Mutating a nanobody against a winged helix-turn-helix regulator

The target was a winged helix-turn-helix transcriptional regulator from an Armatimonadota bacterium: MNTETVERVASLFGALSNPTRILIVREIIKEPLNVTAVTERLQIGQSSASQHLAVLERVGLIKVTRSGTSRIYEVRGPRVAKMVDTAEEFCIVHGLRGVPDATEMPEDV

The starting nanobody, numbered sequentially along its chain, was: QVQLQESGGGLVQPGGSLRLSCAASGTIIKYNFMGWYRQAPGKERELVASIGFTGIIYYAESVEGRFTISRDNVKNTLYLQMNSLKPEDTAMYYCRDFRSGSWGQGTQVTVSS

Predicted starting complex, target first:
């Protein structure tokens, strides 16, 4: 793996190192969403949702398209869903622990 | 509220088959990581099989080749087909939704002559 690819992969995982962004991706895997739908499903502020979506778009996990006056976000491709699903399987099968208490650090909501 | 209802357990002879069902409400299992666990008397609950939302499947070594996990997204129901059952498979079987962390109440499987 060359240096450019290593840096790209590290950036991709950096975008997924946030629980809220993982949940946003999981919702967008179900169907393309605009910012309002993301705020409703995640119960977060619009400014927070927009910032998370920008992080995910910048690394290429999601893409944005215009539909009328709305911006619609969707996963870049089916491999995004596979990546998240594989990570979840790994944690479940190997008993890896997530965050011990979900109420400890609500930073980006 | 997520609710999981297992069924299909019972008494069966060695070599027999059973199909367990887990009817879910309050969640759409198509989008969830789902699993079957079992607990024999005096033992800890163990993961038997799991299915991810893209269709990736795991089986415990002790059941691979004999058990098949599947789901019906229309009925919102998870299944475990258990073939070539052995006395060692005797346990309470539980469905789990990993999104909510919810468990069903369990269904007893007893393999005895």
């Amino acid at each position: 793996m060359n240096t450019e690819t290593v840096e790209r992969v590290a950036s991709l995982f950096g975008a997924l190192s946030n629980p809220t962004r993982i949940l946003i991706v999981r919702e967008i895997i179900k169907e393309p969403l605009n910012v309002t739908a993301v705020t409703e499903r995640l119960q977060i502020g619009q400014s927070s949702a927009s910032q998370h979506l920008a992080v995910l778009e910048r690394v290429g996990l999601i893409k944005v398209t215009r539909s009328g006056t709305s911006r619609i976000y969707e996963v870049r491709g089916p491999r995004v869903a596979k990546m998240v699903d594989t990570a979840e399987e790994f944690c479940i099968v190997h008993g890896l622990r997530g965050v011990p208490d979900a109420t400890e650090m609500p930073e980006d909501v | 509220q997520v609710q999981l209802q297992e069924s299909g357990g019972g008494l069966v002879q060695p070599g027999g088959s059973l199909r367990l069902s887990c009817a879910a409400s309050g969640t759409i299992i198509k989008y969830n990581f789902m699993g079957w666990y079992r607990q024999a008397p005096g033992k800890e609950r163990e993961l038997v099989a799991s299915i991810g939302f893209t269709g990736i499947i795991y089986y415990a070594e002790s059941v691979e080749g004999r058990f098949t996990i599947s789901r019906d997204n229309v009925k919102n129901t998870l299944y475990l087909q258990m073939n070539s059952l052995k006395p060692e498979d005797t346990a309470m079987y539980y469905c789990r939704d990993f999104r909510s962390g919810s468990w069903g109440q369990g269904t007893q499987v007893t393999v005895s002559s």

All structures and binding effects described here were computed, not measured.

Round 1. With Gly52Tyr, Phe53His and Ile57Gln in CDR2, the nanobody was predicted to bind less well than the starting design, which remained the current lead. Phe53 had packed against target Arg26, Ile29, Ala81, Val84 and Asp85, while the other two residues only grazed the target. The variant had no reliable pose. A more polar ring at 53 or crowding at 52 could have been responsible.

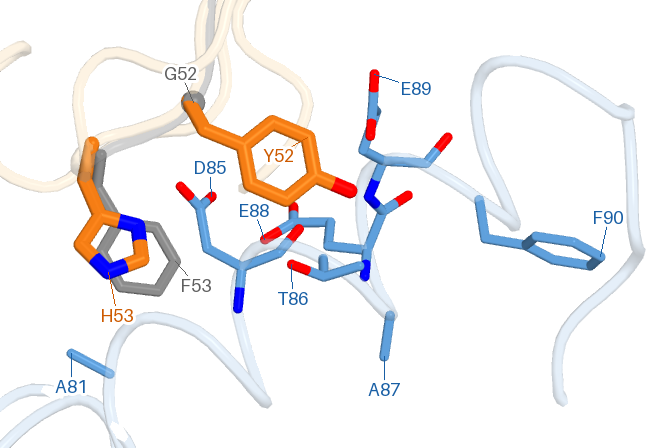
Phe53His and Gly52Tyr overlaid on the earlier pose near target Ala81, Asp85 and Glu89, with old side chains gray, new ones orange and target residues blue. In every panel, a dashed line is a polar contact in that particular model; the text follows the consensus of the predictions, so the two can differ.

Round 2. Next came Arg99Trp in CDR3, which helped predicted binding and became the current lead. Arg99 had formed a salt bridge with target Glu27, but also sat near the like charge of target Lys30. Tryptophan packed on target Leu23 and Arg26 instead. Nonpolar contact and relief from repulsion apparently outweighed the lost ion pair.

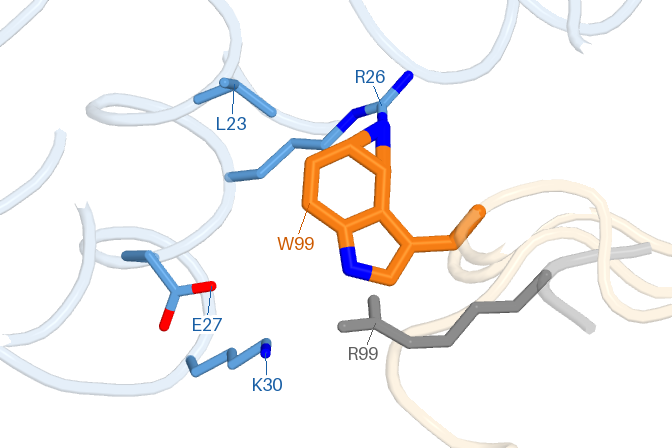
Arg99Trp with target Leu23, Arg26, Glu27 and Lys30.

Round 3. Swapping in Ile56Thr in CDR2 gave a weaker predicted binder, so the mutation was dropped. Isoleucine had packed on target Lys82, Asp85 and Glu89. Threonine traded that for a hydrogen bond to Asp85, and the binder's Trp99 picked up contact with target Glu88. Covering the carbon stems of these charged side chains seemed to be worth more than the polar bond.

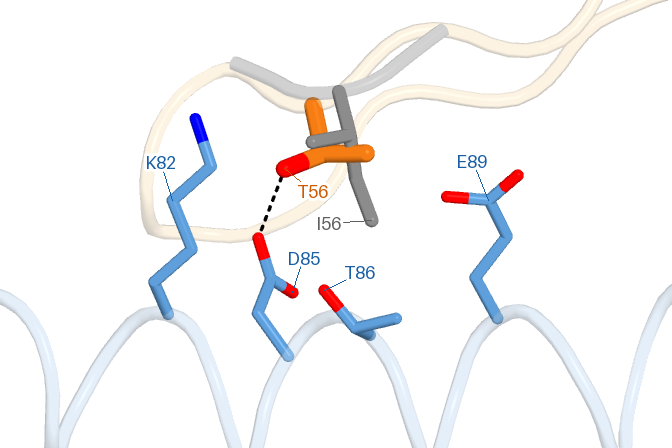
Ile56Thr with target Lys82, Asp85, Thr86 and Glu89.

Round 4. Judged against the current lead, Phe33Pro in CDR1 with Phe53Leu and Tyr58Phe in CDR2 improved predicted binding, and all three were carried forward. Pro33 kept target Ile92 but gave up the phenylalanine's contacts with Asp85, Glu88 and Glu89. Leu53 lost target Ala81, and Phe58 still lay on target Val93.

The pose shifted, adding backbone hydrogen bonds from the binder's Tyr31 to target Arg26 and from its Ile56 to target Asp85, while its Thr54 stopped packing on target Lys82. The reseating may have explained the gain, but no single mutation could be credited.

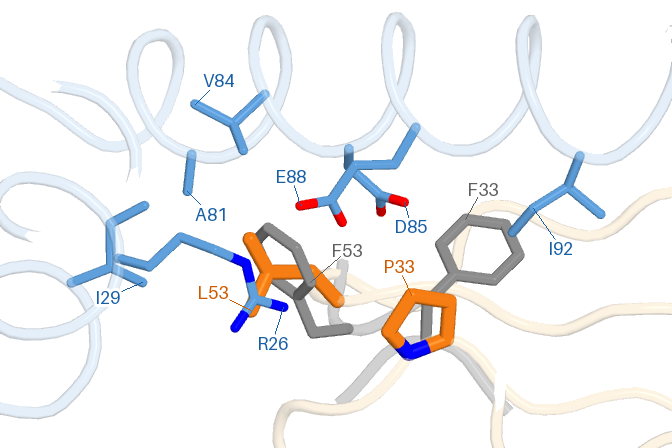
Phe53Leu and Phe33Pro with target Ile29, Val84, Asp85 and Ile92.

Round 5. Compared with the current lead, the binder carrying Leu53Ile, Ile56Gly and Phe98Leu showed a large loss of predicted affinity and was discarded. The original residues had covered target Ile29, Val84 and Asp85 (from 53), Asp85, Thr86 and Glu89 (from 56), and Ile92 (from 98, in CDR3). No dependable pose emerged, perhaps because three hydrophobic contacts were reshaped or removed at once.

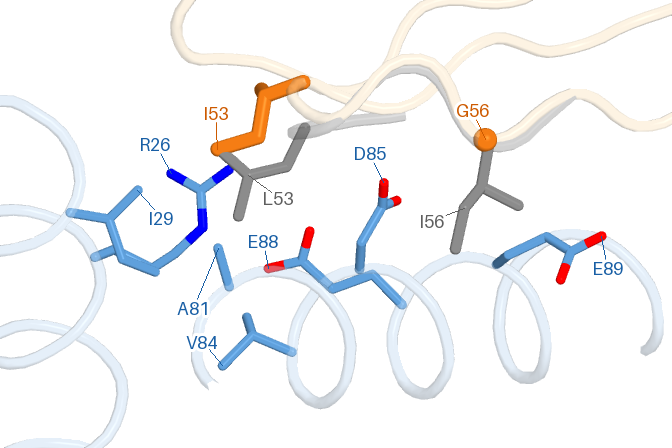
Leu53Ile and Ile56Gly overlaid on the earlier pose near target Ile29, Val84, Asp85 and Glu89.

Round 6. Leu53Thr, Thr54His and Ile56Lys were evaluated together and badly hurt predicted binding, leaving the lead unchanged. All three original residues had packed on and hydrogen-bonded to target Asp85. The variant could not be placed with confidence. Lysine might seem suited to this acidic helix, but any benefit was presumably swamped by lost hydrophobic packing and the loss of the Thr54 hydroxyl.

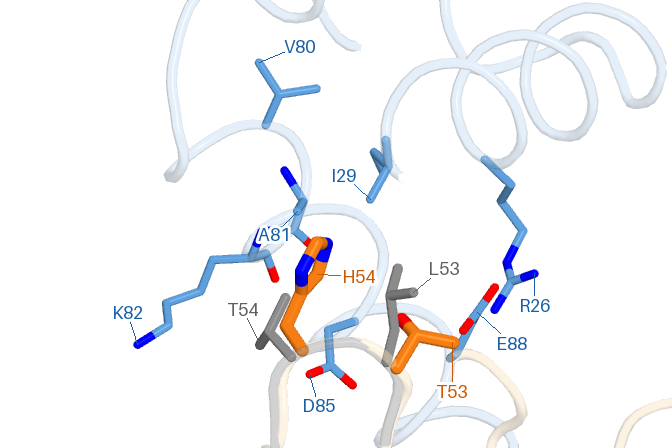
Leu53Thr and Thr54His overlaid on the earlier pose near target Ile29, Ala81, Lys82 and Asp85.

Round 7. With Tyr31Phe in CDR1 and Phe58Met in CDR2, the variant was predicted to fall far behind the current lead and was set aside. Tyr31 had packed on target Lys30 and made a backbone hydrogen bond to Arg26, while Phe58 rested on target Val93. The model found no convincing pose. The old contacts did not explain so large an effect from such conservative changes.

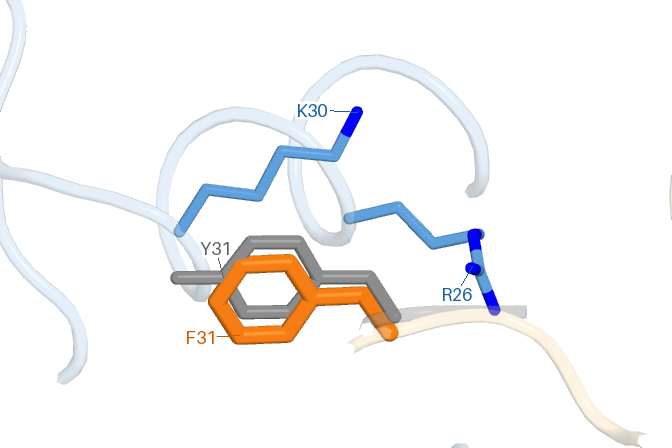
Tyr31Phe with target Arg26 and Lys30.

Round 8. Then came Gly52Leu alone, which severely hurt predicted binding and was not kept. Gly52 had only brushed target Asp85, yet leucine left the complex without a reliable pose. Glycine probably mattered for its smallness or its backbone freedom, letting CDR2 lie close to the target helix. That reading also fitted the tyrosine in round 1.

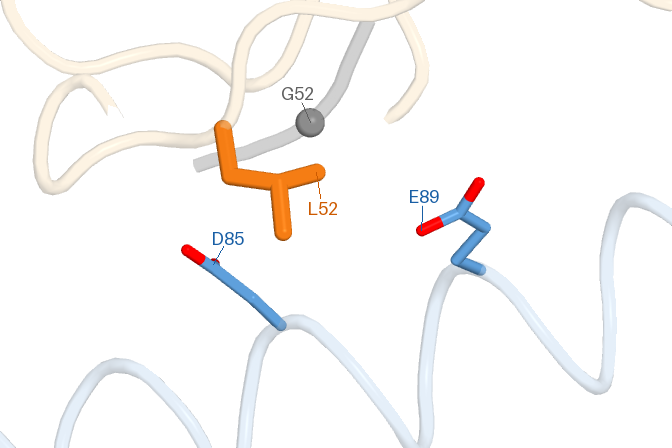
Gly52Leu with target Asp85 and Glu89.

Round 9. Swapping in Thr54Tyr and Ile57Leu made a much weaker predicted binder, and the lead stood. Thr54 had packed on target Ala81 and Asp85 and bonded to Asp85 through both backbone and side chain, whereas Ile57 scarcely reached target Glu89. With no trustworthy pose to inspect, the likelier culprit was the large ring replacing a compact hydrogen-bonding residue.

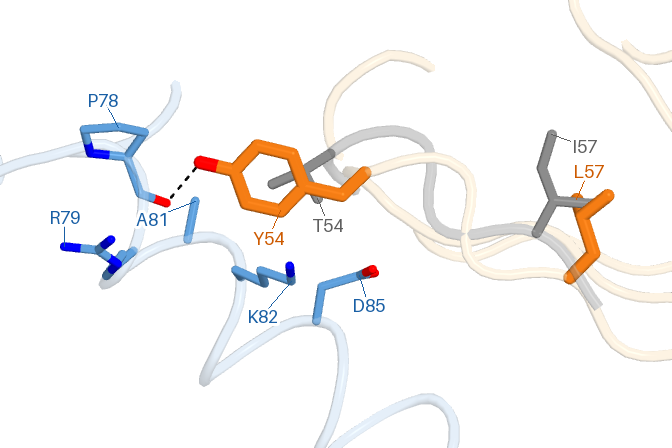
Thr54Tyr and Ile57Leu with target Ala81, Lys82 and Asp85.

Round 10. Judged against the current lead, Trp99Tyr sharply diminished predicted binding, so tryptophan stayed. Its indole had packed on target Leu23 and Arg26, and tyrosine yielded no dependable pose. The broader ring system may have covered that patch better, though this hardly explained the size of the drop, since arginine had supported a pose in the starting design.

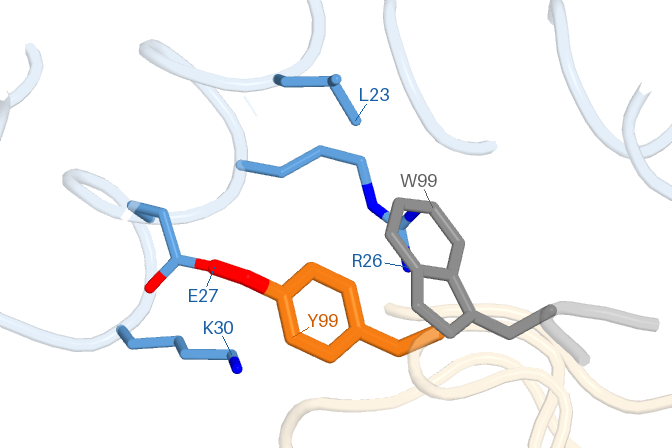
Trp99Tyr with target Leu23, Arg26, Glu27 and Lys30.

Round 11. Relative to the current lead, the binder with Tyr31Glu, Ile57Gln and Phe98Leu lost a great deal of predicted affinity and was rejected. Glutamate could in principle have paired with target Lys30, but no credible pose formed. Removing the rings that had lain on target Lys30 and Ile92 plausibly cost more than changing the peripheral Ile57.

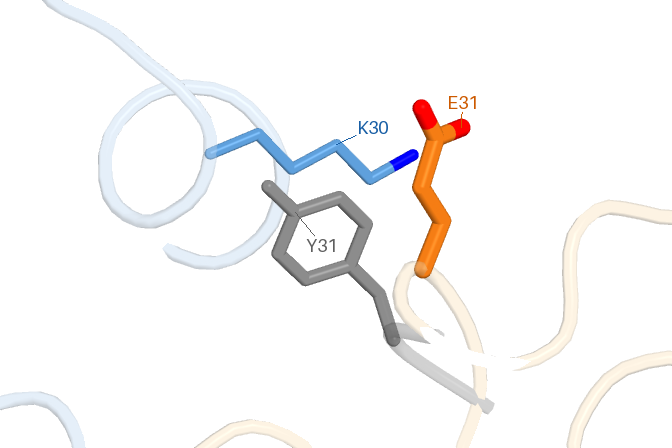
Tyr31Glu with target Lys30.

Round 12. Tyr31Trp and Leu53Phe were evaluated together and helped predicted binding, giving a new current lead. Trp31 retained the packing on target Lys30 and the backbone bond to Arg26. The restored Phe53 added target Arg26 and Ala81 to the leucine's contacts.

Elsewhere in CDR2, Ser50 and the Gly52 backbone gained hydrogen bonds to target Glu89, and the Thr54 backbone gained one to target Lys82, although Ile56 lost its backbone bond to target Asp85. Fuller packing at 53 may have seated the loop better, but the two mutations were not separated.

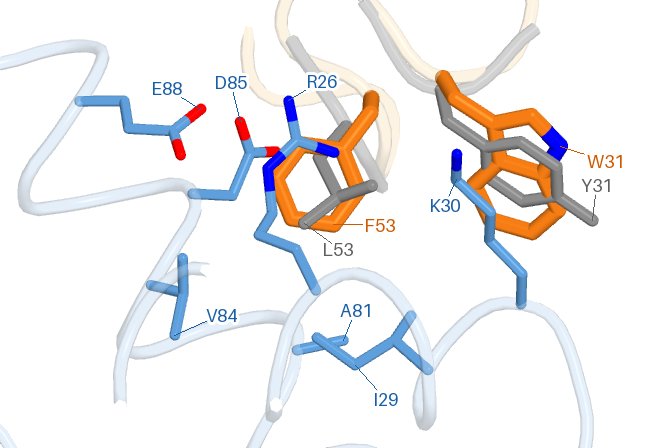
Leu53Phe and Tyr31Trp with target Arg26, Ile29, Lys30, Ala81 and Asp85.

Round 13. With Phe53Leu and Phe98Tyr, the variant was predicted to trail the current lead and was not adopted. Tyr98 kept target Ile92 and added target Leu96, but Leu53 held only Asp85 out of the phenylalanine's broad patch. The hydrogen bonds gained in round 12 also disappeared. This supported the idea that Phe53 anchored the loop, although Tyr98 could have contributed to the loss.

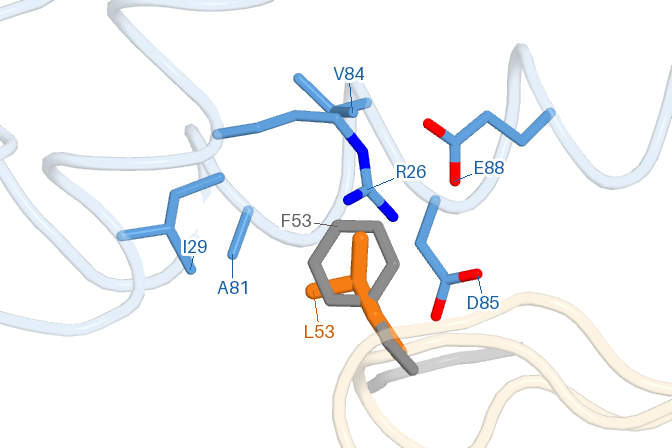
Phe53Leu with target Arg26, Ile29, Ala81, Val84 and Asp85.

Round 14. Next were Ile56Thr, Trp99Tyr and Ser100Thr, which greatly hurt predicted binding and were dropped. The variant had no reliable pose. Ser100 in CDR3 had made no steady contact, whereas Ile56 had covered target Asp85, Thr86 and Glu89, and Trp99 target Leu23 and Arg26. Those two mutations had each been unfavorable alone and probably accounted for the result.

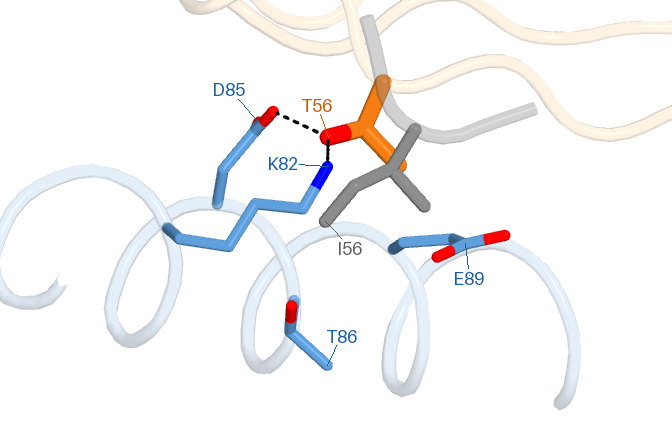
Ile56Thr with target Lys82, Asp85, Thr86 and Glu89.

Round 15. Swapping in Gly52Tyr, Thr54Lys and Ile56His produced a far weaker predicted binder, so the lead held. Gly52 had bonded to target Glu89 through its backbone, Thr54 had bonded to target Lys82 and Asp85, and Ile56 had packed alongside. No convincing pose remained. Added bulk likely crowded the loop, and Lys54 would also have put a like charge near target Lys82.

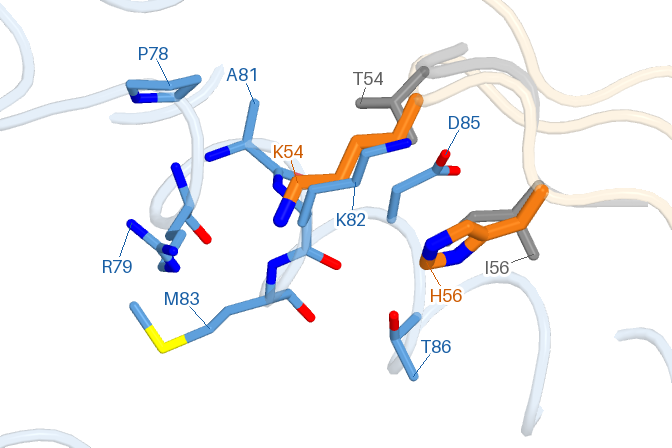
Thr54Lys and Ile56His overlaid on the earlier pose near target Lys82, Asp85 and Thr86.

Round 16. Judged against the current lead, Ile51Val, Thr54Phe and Phe98Trp greatly diminished predicted binding, and none was kept. Ile51 in CDR2 had hardly touched target Glu89, and Phe98 had packed on target Ile92. Phenylalanine at 54 could not supply threonine's side-chain bonds to target Lys82 and Asp85, a plausible cause, but the variant gave no dependable pose to check.

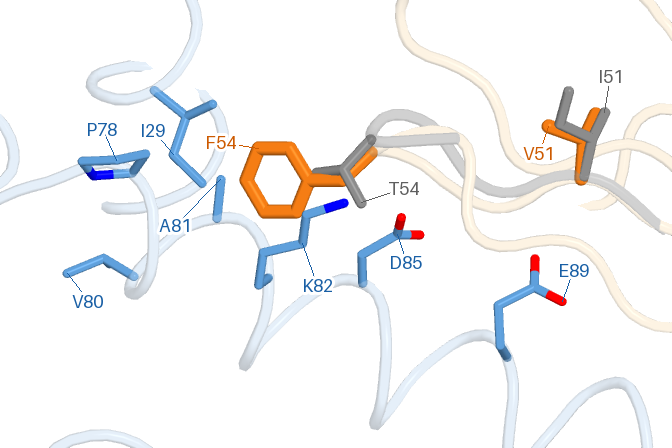
Thr54Phe and Ile51Val overlaid on the earlier pose near target Ala81, Lys82, Asp85 and Glu89.

Round 17. Compared with the current lead, the binder carrying Ser50Gly in CDR2 showed a loss of predicted affinity, so serine stayed. Its hydrogen bond to target Glu89 vanished, and glycine made no steady contact. The binder's Gly52 lost its backbone bond to Glu89 too, suggesting that the serine hydroxyl held the glutamate in place for both.

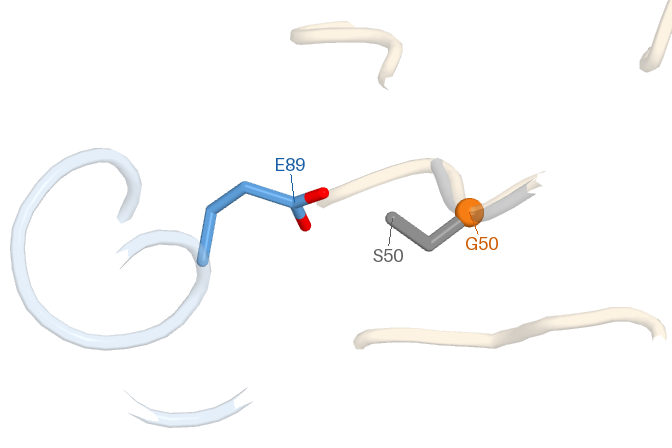
Ser50Gly with target Glu89, the earlier binder overlaid on the new pose.

The best design was the one from round 12, which differed from the start by Tyr31Trp, Phe33Pro, Tyr58Phe and Arg99Trp. It was predicted to bind far better than the start, with a moderately confident interface.

Its sequence was: QVQLQESGGGLVQPGGSLRLSCAASGTIIKWNPMGWYRQAPGKERELVASIGFTGIIFYAESVEGRFTISRDNVKNTLYLQMNSLKPEDTAMYYCRDFWSGSWGQGTQVTVSS

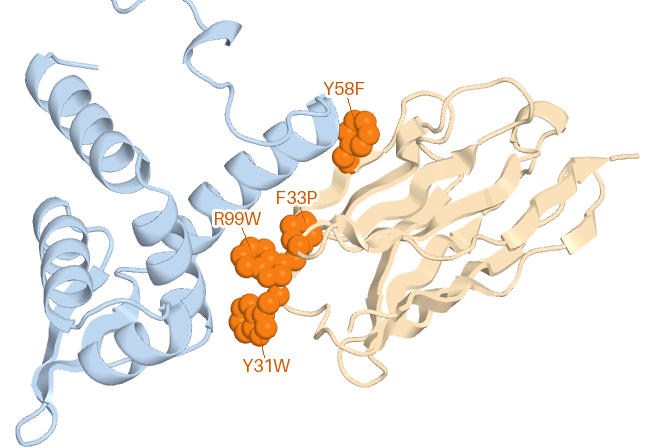
The final complex, with the target pale blue, the binder pale orange and the side chains that differ from the start as orange spheres.

For this target, the predictions favored a CDR2 fitted closely to the helix bearing Lys82, Asp85 and Glu89. In the binder, that meant phenylalanine at 53 to span target Arg26, Ile29, Ala81, Val84 and Asp85, and hydrophobic isoleucine at 56. It also meant small hydroxyl side chains at 50 and 54 to bond with the helix's charged residues, and glycine at 52.

Around this core, the modelled interface favored rings. The binder's Trp99 lay on target Leu23 and Arg26, Trp31 on target Lys30, Phe58 on target Val93, and Phe98, with Pro33 and framework Leu47, on target Ile92. Of these, only Trp99 was tested alone. The binder's Arg96 remained near the like charge of target Arg97, a possible liability left untested.

The predictions argued against bulk at binder position 52, threonine at 56, arginine or tyrosine at 99, and removing the hydroxyl at 50. Large residues at 54 and polar ones at 53 also looked unfavorable, though they were only tried alongside other mutations.